Side-chain changes in a minibinder against 5-carboxymethyl-2-hydroxymuconate isomerase

The target is 5-carboxymethyl-2-hydroxymuconate isomerase, an enzyme from Roseobacteraceae.

Target sequence: MPHLTLEHSAPLAESHDLQALCQALFDSLAALPEVPNPSSLKIRTIPCPVWVIGSEPSSFVHGTLLALPGRTDAQKAAMTAAVISTLSEFLPDVGSLSVNFGVLDAAYDKRTL

The binder is a helical minibinder of 70 residues.

Starting design: GAEEFERRARELYRELLRLVDNERAAEIFRGFVERKIAAVREGKISPETAERHVRFHLRLVVAIYRAAQR

Folding the sequences together gives this model.
């Protein structure tokens, strides 16, 4: 049940098509064997109207990729690599790009129509 | 232009089918191509930008599925 949340410096939403970015990230992750059920992917952005980073240009995207337990370190790295390569390709002018993998608690519930 | 991009994008889809014998990869990449064709027709992106994105995703999918074959 992978969730990808992209926190970003707020002006990015005005200079880039973030819906298209989310679709590109979906397409990249859906191609991975590590994502056996792409219909379970949920990808979103959260604009940060206030930020400070220690480098220039002063803009960023940080991805948090959350998924249920069971993947090996190599499988997690394949997922973060796909995310960072996609962000790099689509956002070549953004000052800082990063992504981390977090493991969801097994106490995870969902309902889909 | 747009017509030339669409022809090249379909050629890239056929190239994927030759490089990777995998139904899931083919279905996903076909979706990439169709979405980019639509975006160009709607004027949302340039044909040149759309081709760069399709070529990126071709390389990504090929790399993933060739690594999985090992």
């Amino acid at each position: 049940m992978p969730h990808l949340t992209l926190e970003h410096s707020a002006p990015l939403a005005e200079s880039h098509d973030l819906q298209a970015l989310c679709q590109a990230l979906f397409d990249s992750l859906a191609a991975l064997p590590e994502v056996p059920n792409p219909s379970s992917l949920k990808i979103r952005t959260i604009p940060c109207p206030v930020w400070v980073i220690g480098s220039e240009p002063s803009s960023f995207v940080h991805g948090t990729l959350l998924a249920l337990p069971g993947r090996t370190d190599a499988q997690k790295a394949a997922m973060t690599a796909a995310v960072i390569s996609t962000l790099s390709e689509f956002l070549p002018d953004v000052g800082s790009l990063s992504v981390n993998f977090g493991v969801l608690d097994a106490a995870y519930d969902k309902r889909t129509l | 232009g747009a017509e030339e991009f669409e022809r090249r994008a379909r050629e890239l889809y056929r190239e994927l089918l030759r490089l990777v014998d995998n139904e899931r990869a083919a279905e996903i990449f076909r979706g990439f191509v169709e979405r980019k064709i639509a975006a160009v027709r709607e004027g949302k992106i340039s044909p040149e930008t759309a081709e760069r994105h399709v070529r990126f995703h071709l390389r990504l999918v090929v790399a993933i599925y060739r690594a999985a074959q090992r």

The site on the target includes a helical stretch from Gln23 to Ala31, the following segment from Leu32 to Pro38, which is mostly loop, and another helical stretch from Ser85 to Phe90. The binder faces it with helices 2 and 3.

Each mutant is built on, and compared with, the working design, meaning the best-ranked sequence up to that point. All structures here are computed rather than measured, as is every gain, loss or lack of effect.

If F56H were the only difference from the starting design, would binding remain the same?

Prediction: No, it would be expected to decrease. Phe56, on binder helix 3, lies against target Ser85, Thr86, Glu89 and Phe90. With histidine there, the binder cannot be placed reliably on the target. Histidine keeps a flat ring but is smaller and more polar, so it probably covers this surface less well. Phe56 stays.

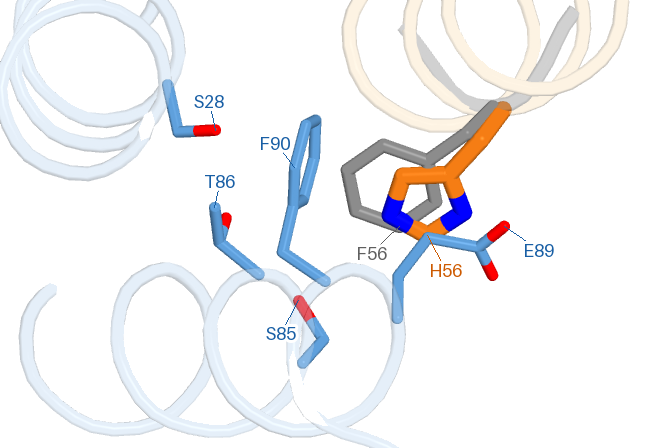
F56H laid onto the earlier design's pose, with the old side chain in gray, the new one in orange and target Ser85, Thr86, Glu89 and Phe90 in blue. Throughout, dashed lines are the polar contacts of just the one model drawn; the description keeps to bonds found in a majority of the models.

Does F32R turn this design into a better or a worse binder?

Prediction: A worse binder, as modelled. Phe32, on binder helix 2, rests against target Asp27. Arginine might seem a natural partner for that acid, yet the mutant's position on the target is uncertain. A nearby opposite charge does not guarantee a salt bridge, and this spot may be better served by nonpolar packing. The change is set aside.

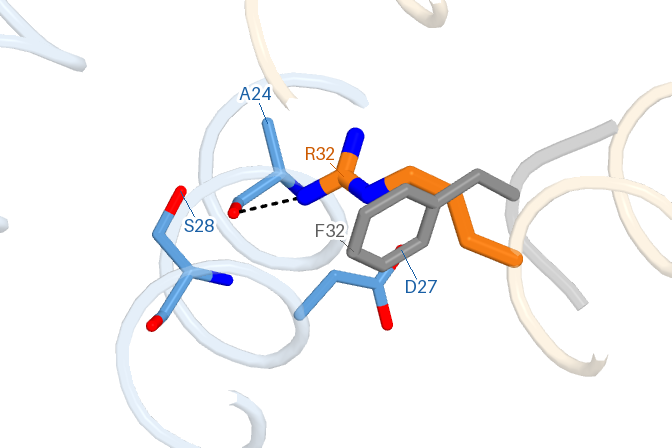
F32R beside target Ala24, Asp27 and Ser28.

How would you characterise the effect of R35F on binding to the target?

Prediction: Strongly unfavourable, with a large computed loss. Arg35, on binder helix 2, lies along target Gln23 and forms a salt bridge with target Asp27. No dependable arrangement emerges for the mutant. Phenylalanine has neither a charge nor a side-chain hydrogen-bond donor to offer the carboxylate, which plausibly explains the result. Arg35 is retained.

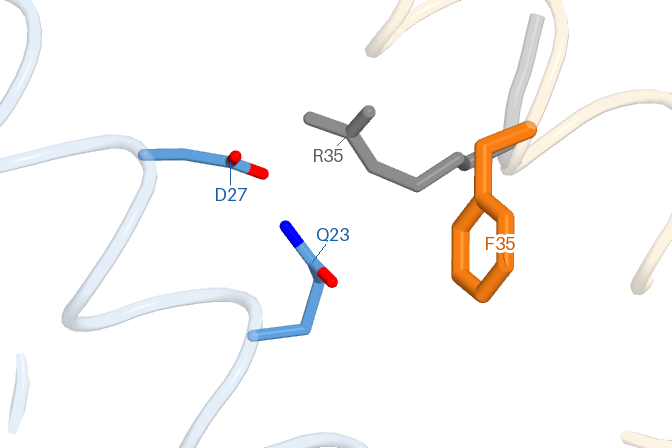
R35F overlaid on the earlier design's pose, with target Gln23 and Asp27.

Would you keep the H53R mutant or drop it?

Prediction: Drop it; binding is expected to suffer greatly. His53, on binder helix 3, sits against target Phe90, whereas the placement of the arginine mutant is too doubtful to read contacts from. A compact ring may fit beside the target's aromatic side chain in a way that a long, flexible, charged one cannot.

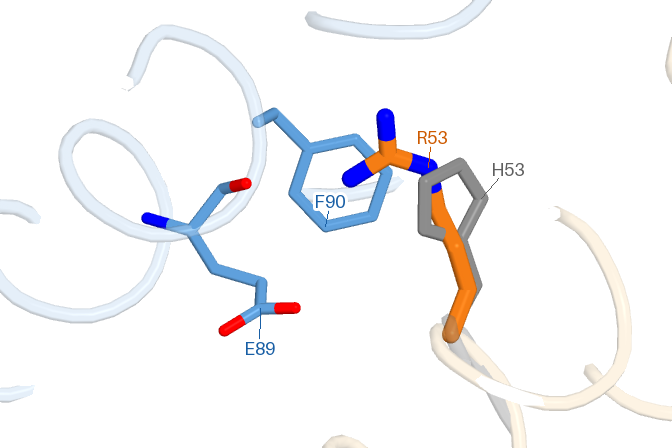
H53R superimposed on the earlier design's pose, near target Glu89 and Phe90.

If V61F were the only change to the working design, would binding remain the same?

Prediction: No, it would be expected to increase greatly. Val61, on binder helix 3, only grazes target Ala31, while phenylalanine settles against both Ala31 and Asp27. The larger side chain seems to fill space that valine leaves open.

The surroundings adjust too. Binder Arg24 gains a hydrogen bond to the backbone of target Pro36. Binder Phe32 parts from target Asp27, binder Ile64 parts from target Pro33, and binder Tyr65 loses its hydrogen bond to the backbone of target Ala31. The gains apparently outweigh these losses, and V61F enters the working design.

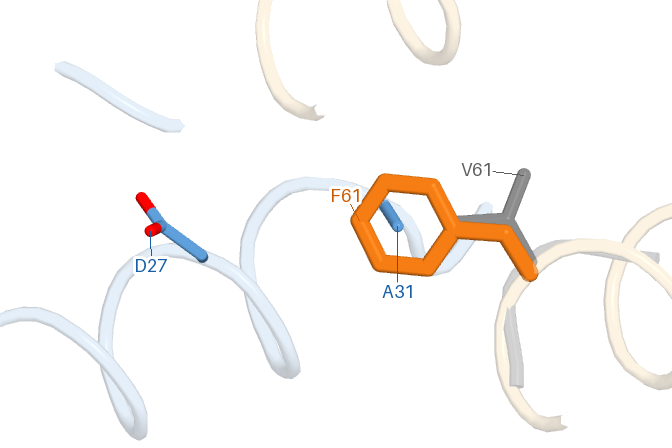
V61F with target Asp27 and Ala31.

Is the working design a better or a worse binder with R24A?

Prediction: A far worse binder, by the computed ranking. Arg24, on binder helix 2, hydrogen-bonds to the backbone of target Ala30, Val35 and Pro36 and leans on Pro38. Alanine keeps no lasting contact, and a salt bridge between binder Arg59 and target Glu89 also disappears. Arginine can donate hydrogen bonds to several backbone carbonyls at once, which probably suits this spot where the target helix gives way to a loop. Arg24 stays.

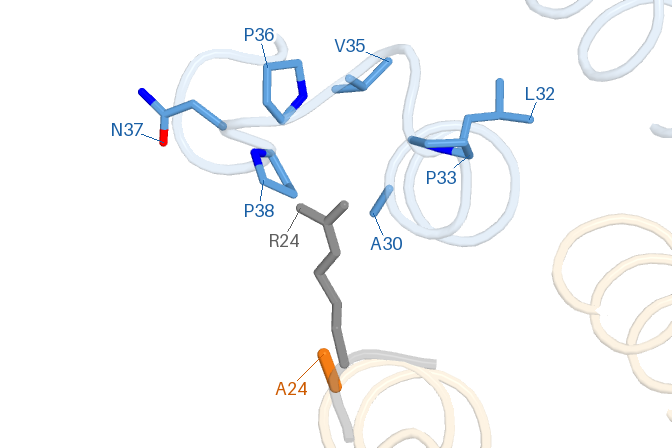
R24A facing target Ala30, Val35, Pro36, Pro38 and their neighbours.

What effect does A25I have on binding to the target?

Prediction: A favourable one: modelled binding improves. Ala25, on binder helix 2, has no consistent contact with the target, but isoleucine reaches target Ala31. Binder Ile28 gains contact with that same alanine, suggesting a snugger nonpolar cover around its methyl group. The design moves ahead despite losing the salt bridge from binder Arg59 to target Glu89. A25I joins V61F in the working design.

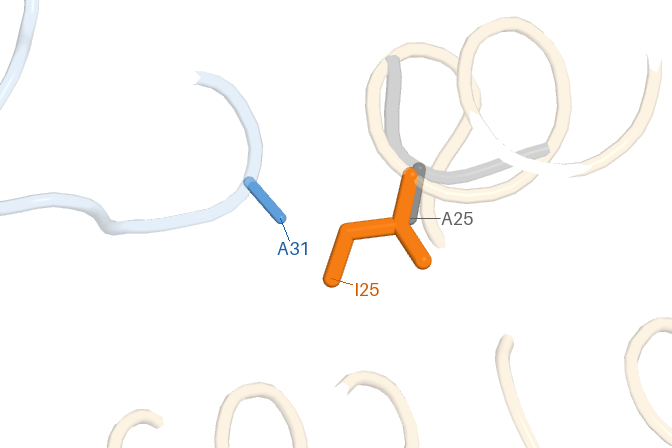
A25I next to target Ala31.

Should the H57F mutant be kept or dropped?

Prediction: Either way; computed binding hardly shifts. His57, on binder helix 3, touches target Ala24 and Phe90 and hydrogen-bonds to Ser28 and the backbone of Ala24. Phenylalanine gives up the hydrogen bonds, keeps the packing and extends it to target Asp27 and Thr86. The added surface may roughly repay the lost polar contacts. The working design keeps His57.

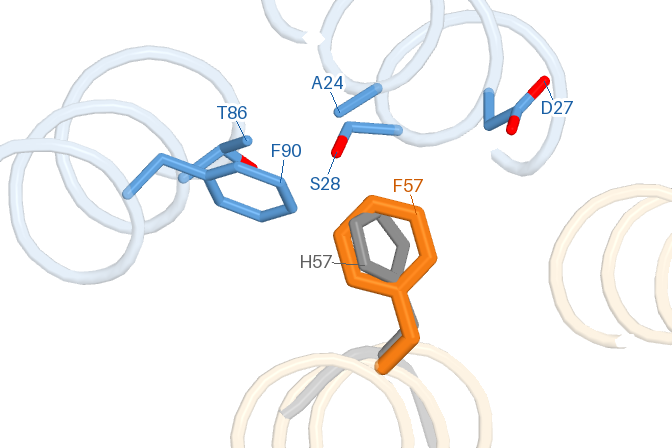
H57F among target Ala24, Asp27, Ser28, Thr86 and Phe90.

With G1S as the only difference from the working design, would binding remain the same?

Prediction: Yes, it would be expected to stay about the same. This position is in the loop at the binder's amino terminus, and neither glycine nor serine engages the target in any sustained way. The added hydroxyl appears to have nothing to do at the interface, and the change is not carried forward.

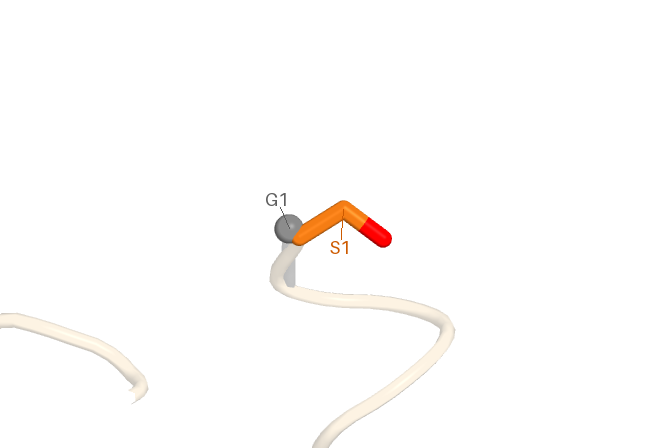
G1S, with no target residue close enough to be drawn.

Does F56A make for a better or a worse binder?

Prediction: A much worse binder in the modelling. In the working design, binder Phe56 spreads over target Ser85, Thr86 and Glu89. Cutting it back to a methyl group leaves the complex without a trustworthy arrangement. Together with the histidine result, this suggests that the patch needs a broad, nonpolar side chain. Phe56 remains.

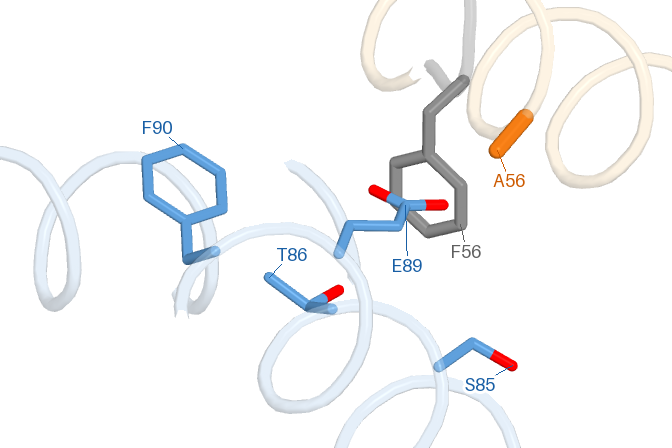
F56A opposite target Ser85, Thr86, Glu89 and Phe90.

How would you describe the effect of I64A on binding?

Prediction: Unfavourable: computed binding suffers. Ile64, on binder helix 3, meets target Ala31 and Leu32, and alanine holds on to Leu32 alone. Binder Ala68 picks up a contact with target Pro33, but this evidently does not compensate. Thinner nonpolar cover over target Ala31 is a likely cause, and Ile64 is kept.

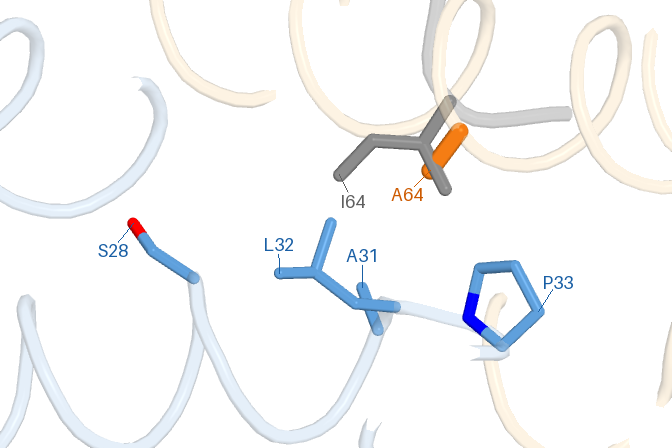
I64A with target Ser28, Ala31, Leu32 and Pro33.

Would you keep I28E or drop it?

Prediction: Drop it; modelled binding falls sharply. Ile28, on binder helix 2, nestles against target Asp27, Ala30 and Ala31. The glutamate mutant finds no convincing position on the target. A carboxylate here would face small nonpolar side chains and another acid, so both charge repulsion and the cost of shedding water may count against it.

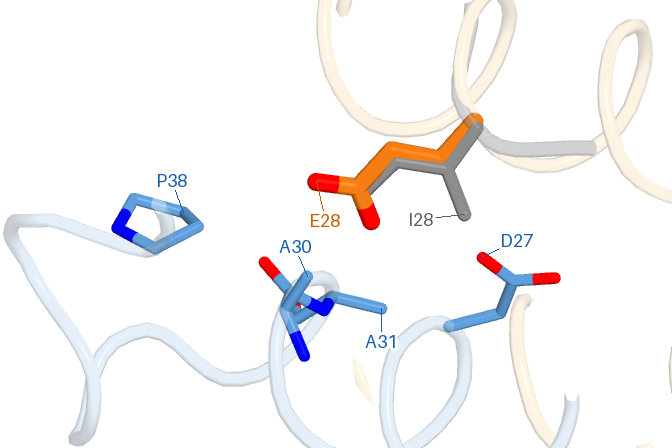
I28E laid over the earlier design's pose, with target Asp27, Ala30, Ala31 and Pro38.

If the working design differed only by H53M, would binding remain the same?

Prediction: No, a large decrease is expected. Binder His53 adjoins target Phe90, and although methionine often packs well against aromatic rings, this mutant cannot be positioned with confidence. Both a charged and a nonpolar replacement fare badly, which points to histidine's ring shape or its particular polar groups. The contact with Phe90 alone does not say which. His53 stays.

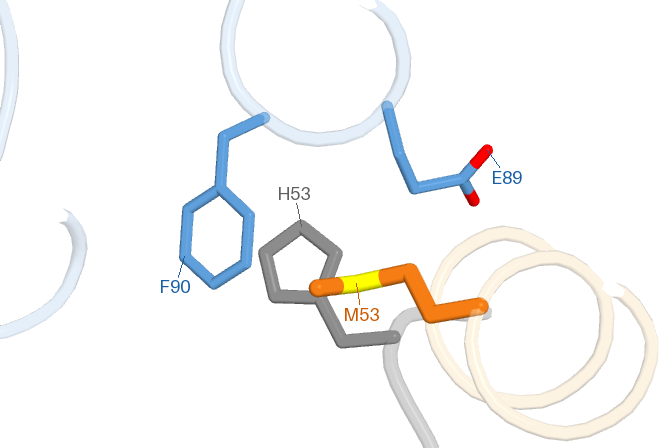
H53M near target Glu89 and Phe90.

Would you judge the K36Y mutant a better or a worse binder?

Prediction: A far worse binder, as computed. Lys36, on binder helix 2, merely brushes target Phe90, and with tyrosine the binding arrangement becomes unclear. So slight a contact does not explain so large a loss. The rigid ring might crowd its neighbours, or the lysine's charge might matter. The change is discarded.

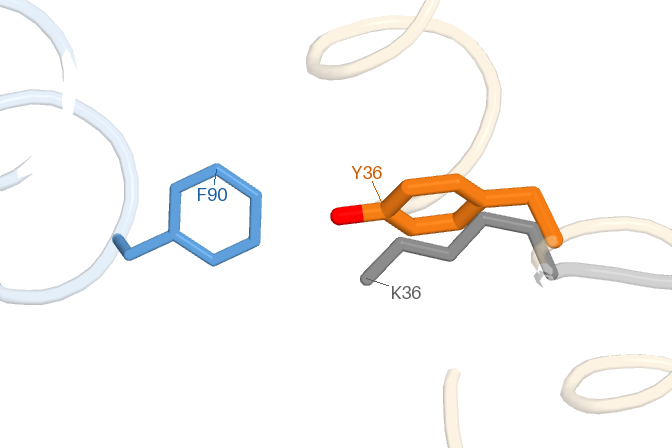
K36Y beside target Phe90.

How would you characterise the effect of F32I on binding?

Prediction: Favourable: binding is expected to improve. In the working design, binder Phe32 lies against target Phe90. Isoleucine contacts target Asp27 instead, and the salt bridge between binder Arg59 and target Glu89 returns. A smaller, branched nonpolar side chain may fit more easily now that binder Phe61 also lies against Asp27. That reading agrees with the poor showing of long, charged arginine here, although arginine is tested only in the starting design. F32I is carried forward with A25I and V61F.

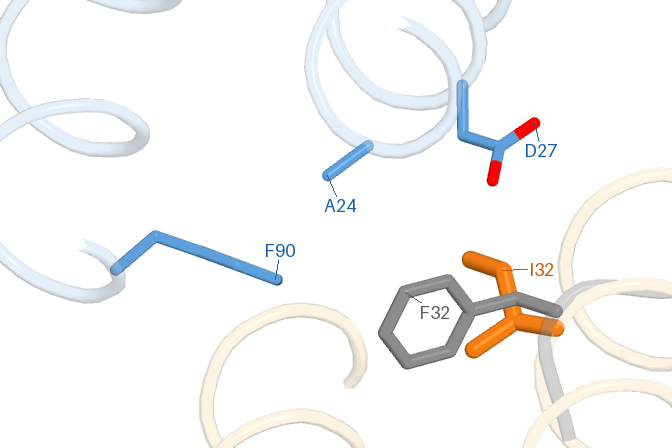
F32I with target Ala24, Asp27 and Phe90.

Is R24E a change to keep or to drop?

Prediction: Drop it; the computed loss of binding is large. Binder Arg24 still bonds to the backbone of target Ala30, Val35 and Pro36 and rests on Pro38, while the glutamate mutant has no well-defined placement. A carboxylate cannot donate hydrogen bonds to carbonyl oxygens. Alanine's side chain cannot either, so losing those bonds is a reasonable explanation for both results.

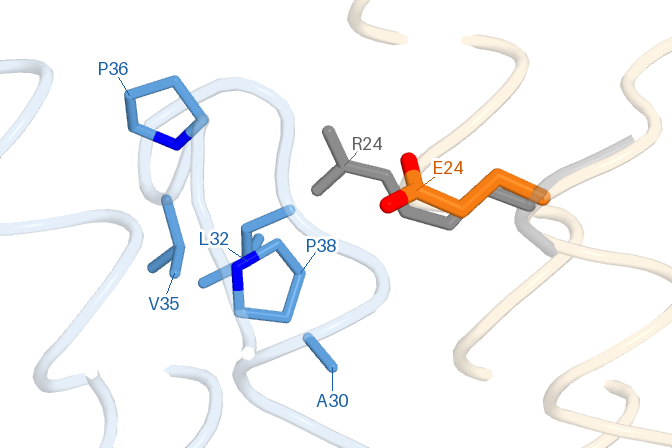
R24E set onto the earlier design's pose, with target Ala30, Leu32, Val35, Pro36 and Pro38.

If H57F were the only change to the working design, which now carries Ile32, would binding remain the same?

Prediction: Yes, modelled binding stays comparable. Binder His57 again hydrogen-bonds to target Ser28 and the backbone of Ala24. Phenylalanine forfeits those bonds, stays against target Ala24 and Phe90, and adds Asp27, this time without Thr86. The exchange looks about even in both backgrounds, and His57 is left in place.

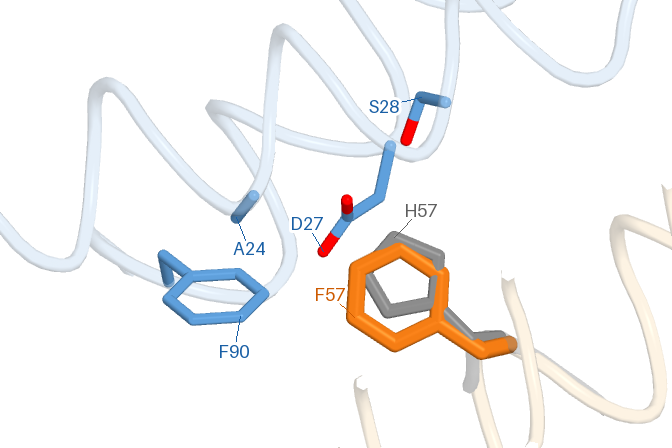
H57F alongside target Ala24, Asp27, Ser28 and Phe90.

Does R35M turn the working design into a better or a worse binder?

Prediction: A much worse binder is expected. Methionine has much of the reach of binder Arg35 and could in principle lie along target Gln23, but it cannot form the salt bridge with target Asp27. No reliable complex emerges. With both an aromatic and a flexible uncharged replacement ranking far lower, the charged tip is probably what matters. Arg35 stays.

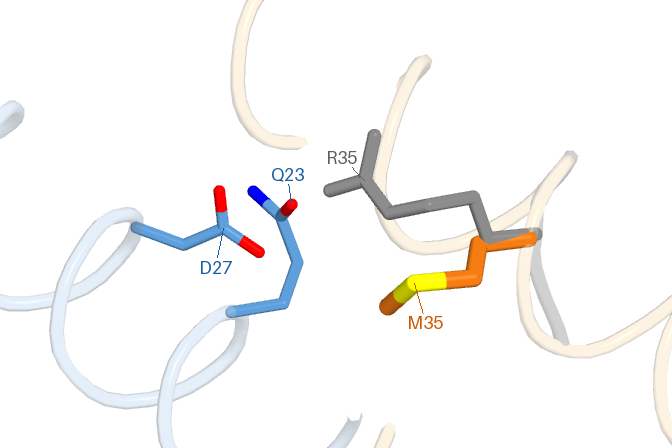
R35M overlaid on the earlier design's pose, next to target Gln23 and Asp27.

What is the effect of F56N on binding to the target?

Prediction: Very unfavourable: computed binding drops steeply. Where binder Phe56 spans target Ser85, Thr86 and Glu89, asparagine reaches only Glu89. Binder Arg52 also comes against Glu89, without rescuing the mutant. As with histidine and alanine, the likely shortfall is nonpolar surface, and Phe56 is retained.

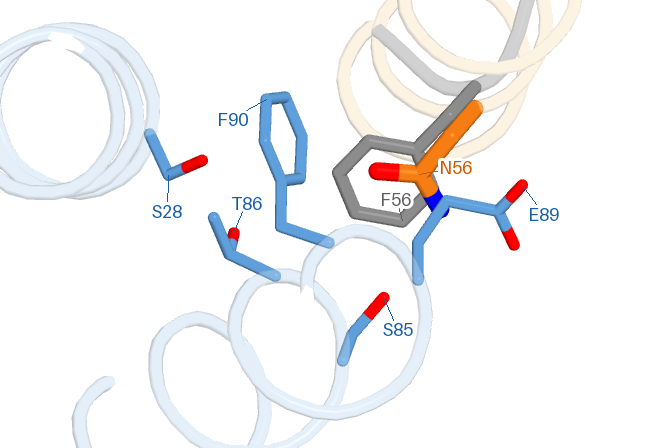
F56N with target Ser28, Ser85, Thr86, Glu89 and Phe90.

The best design overall is A25I+F32I+V61F. It ranks far above the starting design in predicted binding, and its interface is modelled with confidence.

Final design: GAEEFERRARELYRELLRLVDNERIAEIFRGIVERKIAAVREGKISPETAERHVRFHLRLFVAIYRAAQR

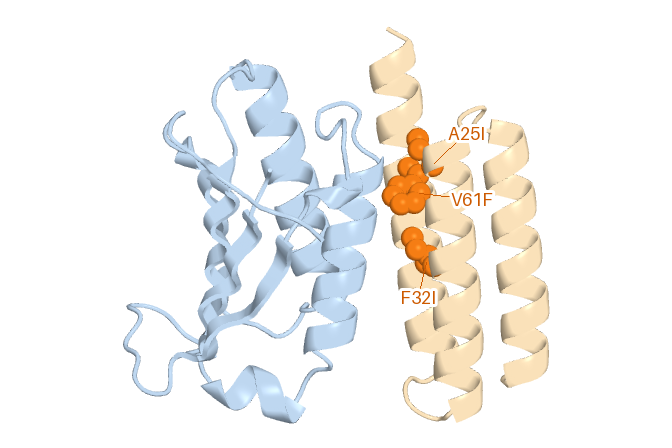
The whole final complex, with the target in pale blue, the binder in pale orange and the side chains of A25I+F32I+V61F as orange spheres.

Against this target, the predictions favour close nonpolar packing over the helix bearing Asp27, Ala30 and Ala31. On the binder, that means phenylalanine at position 61 and isoleucine at 25, 28, 32 and 64. Size needs matching to each position: larger side chains rank higher at 25, 61 and 64, while isoleucine outranks phenylalanine at 32. Facing the target helix from Ser85 to Phe90, the predictions favour a broad nonpolar ring at binder position 56 and histidine at 53. Binder position 57 accepts histidine or phenylalanine about equally.

They also favour arginine at binder position 24, to hydrogen-bond with the target backbone, and at 35, to pair with target Asp27. In the final model, binder Arg52 and Arg59 form salt bridges with target Glu89, and binder Leu60 rests on target Ser28, though no mutant tests these residues directly.

The binder changes that the predictions argue against are removing Arg24 or Arg35, shrinking Phe56 or Ile64, replacing His53 with a long flexible side chain, and introducing glutamate at 28, arginine at 32 or tyrosine at 36.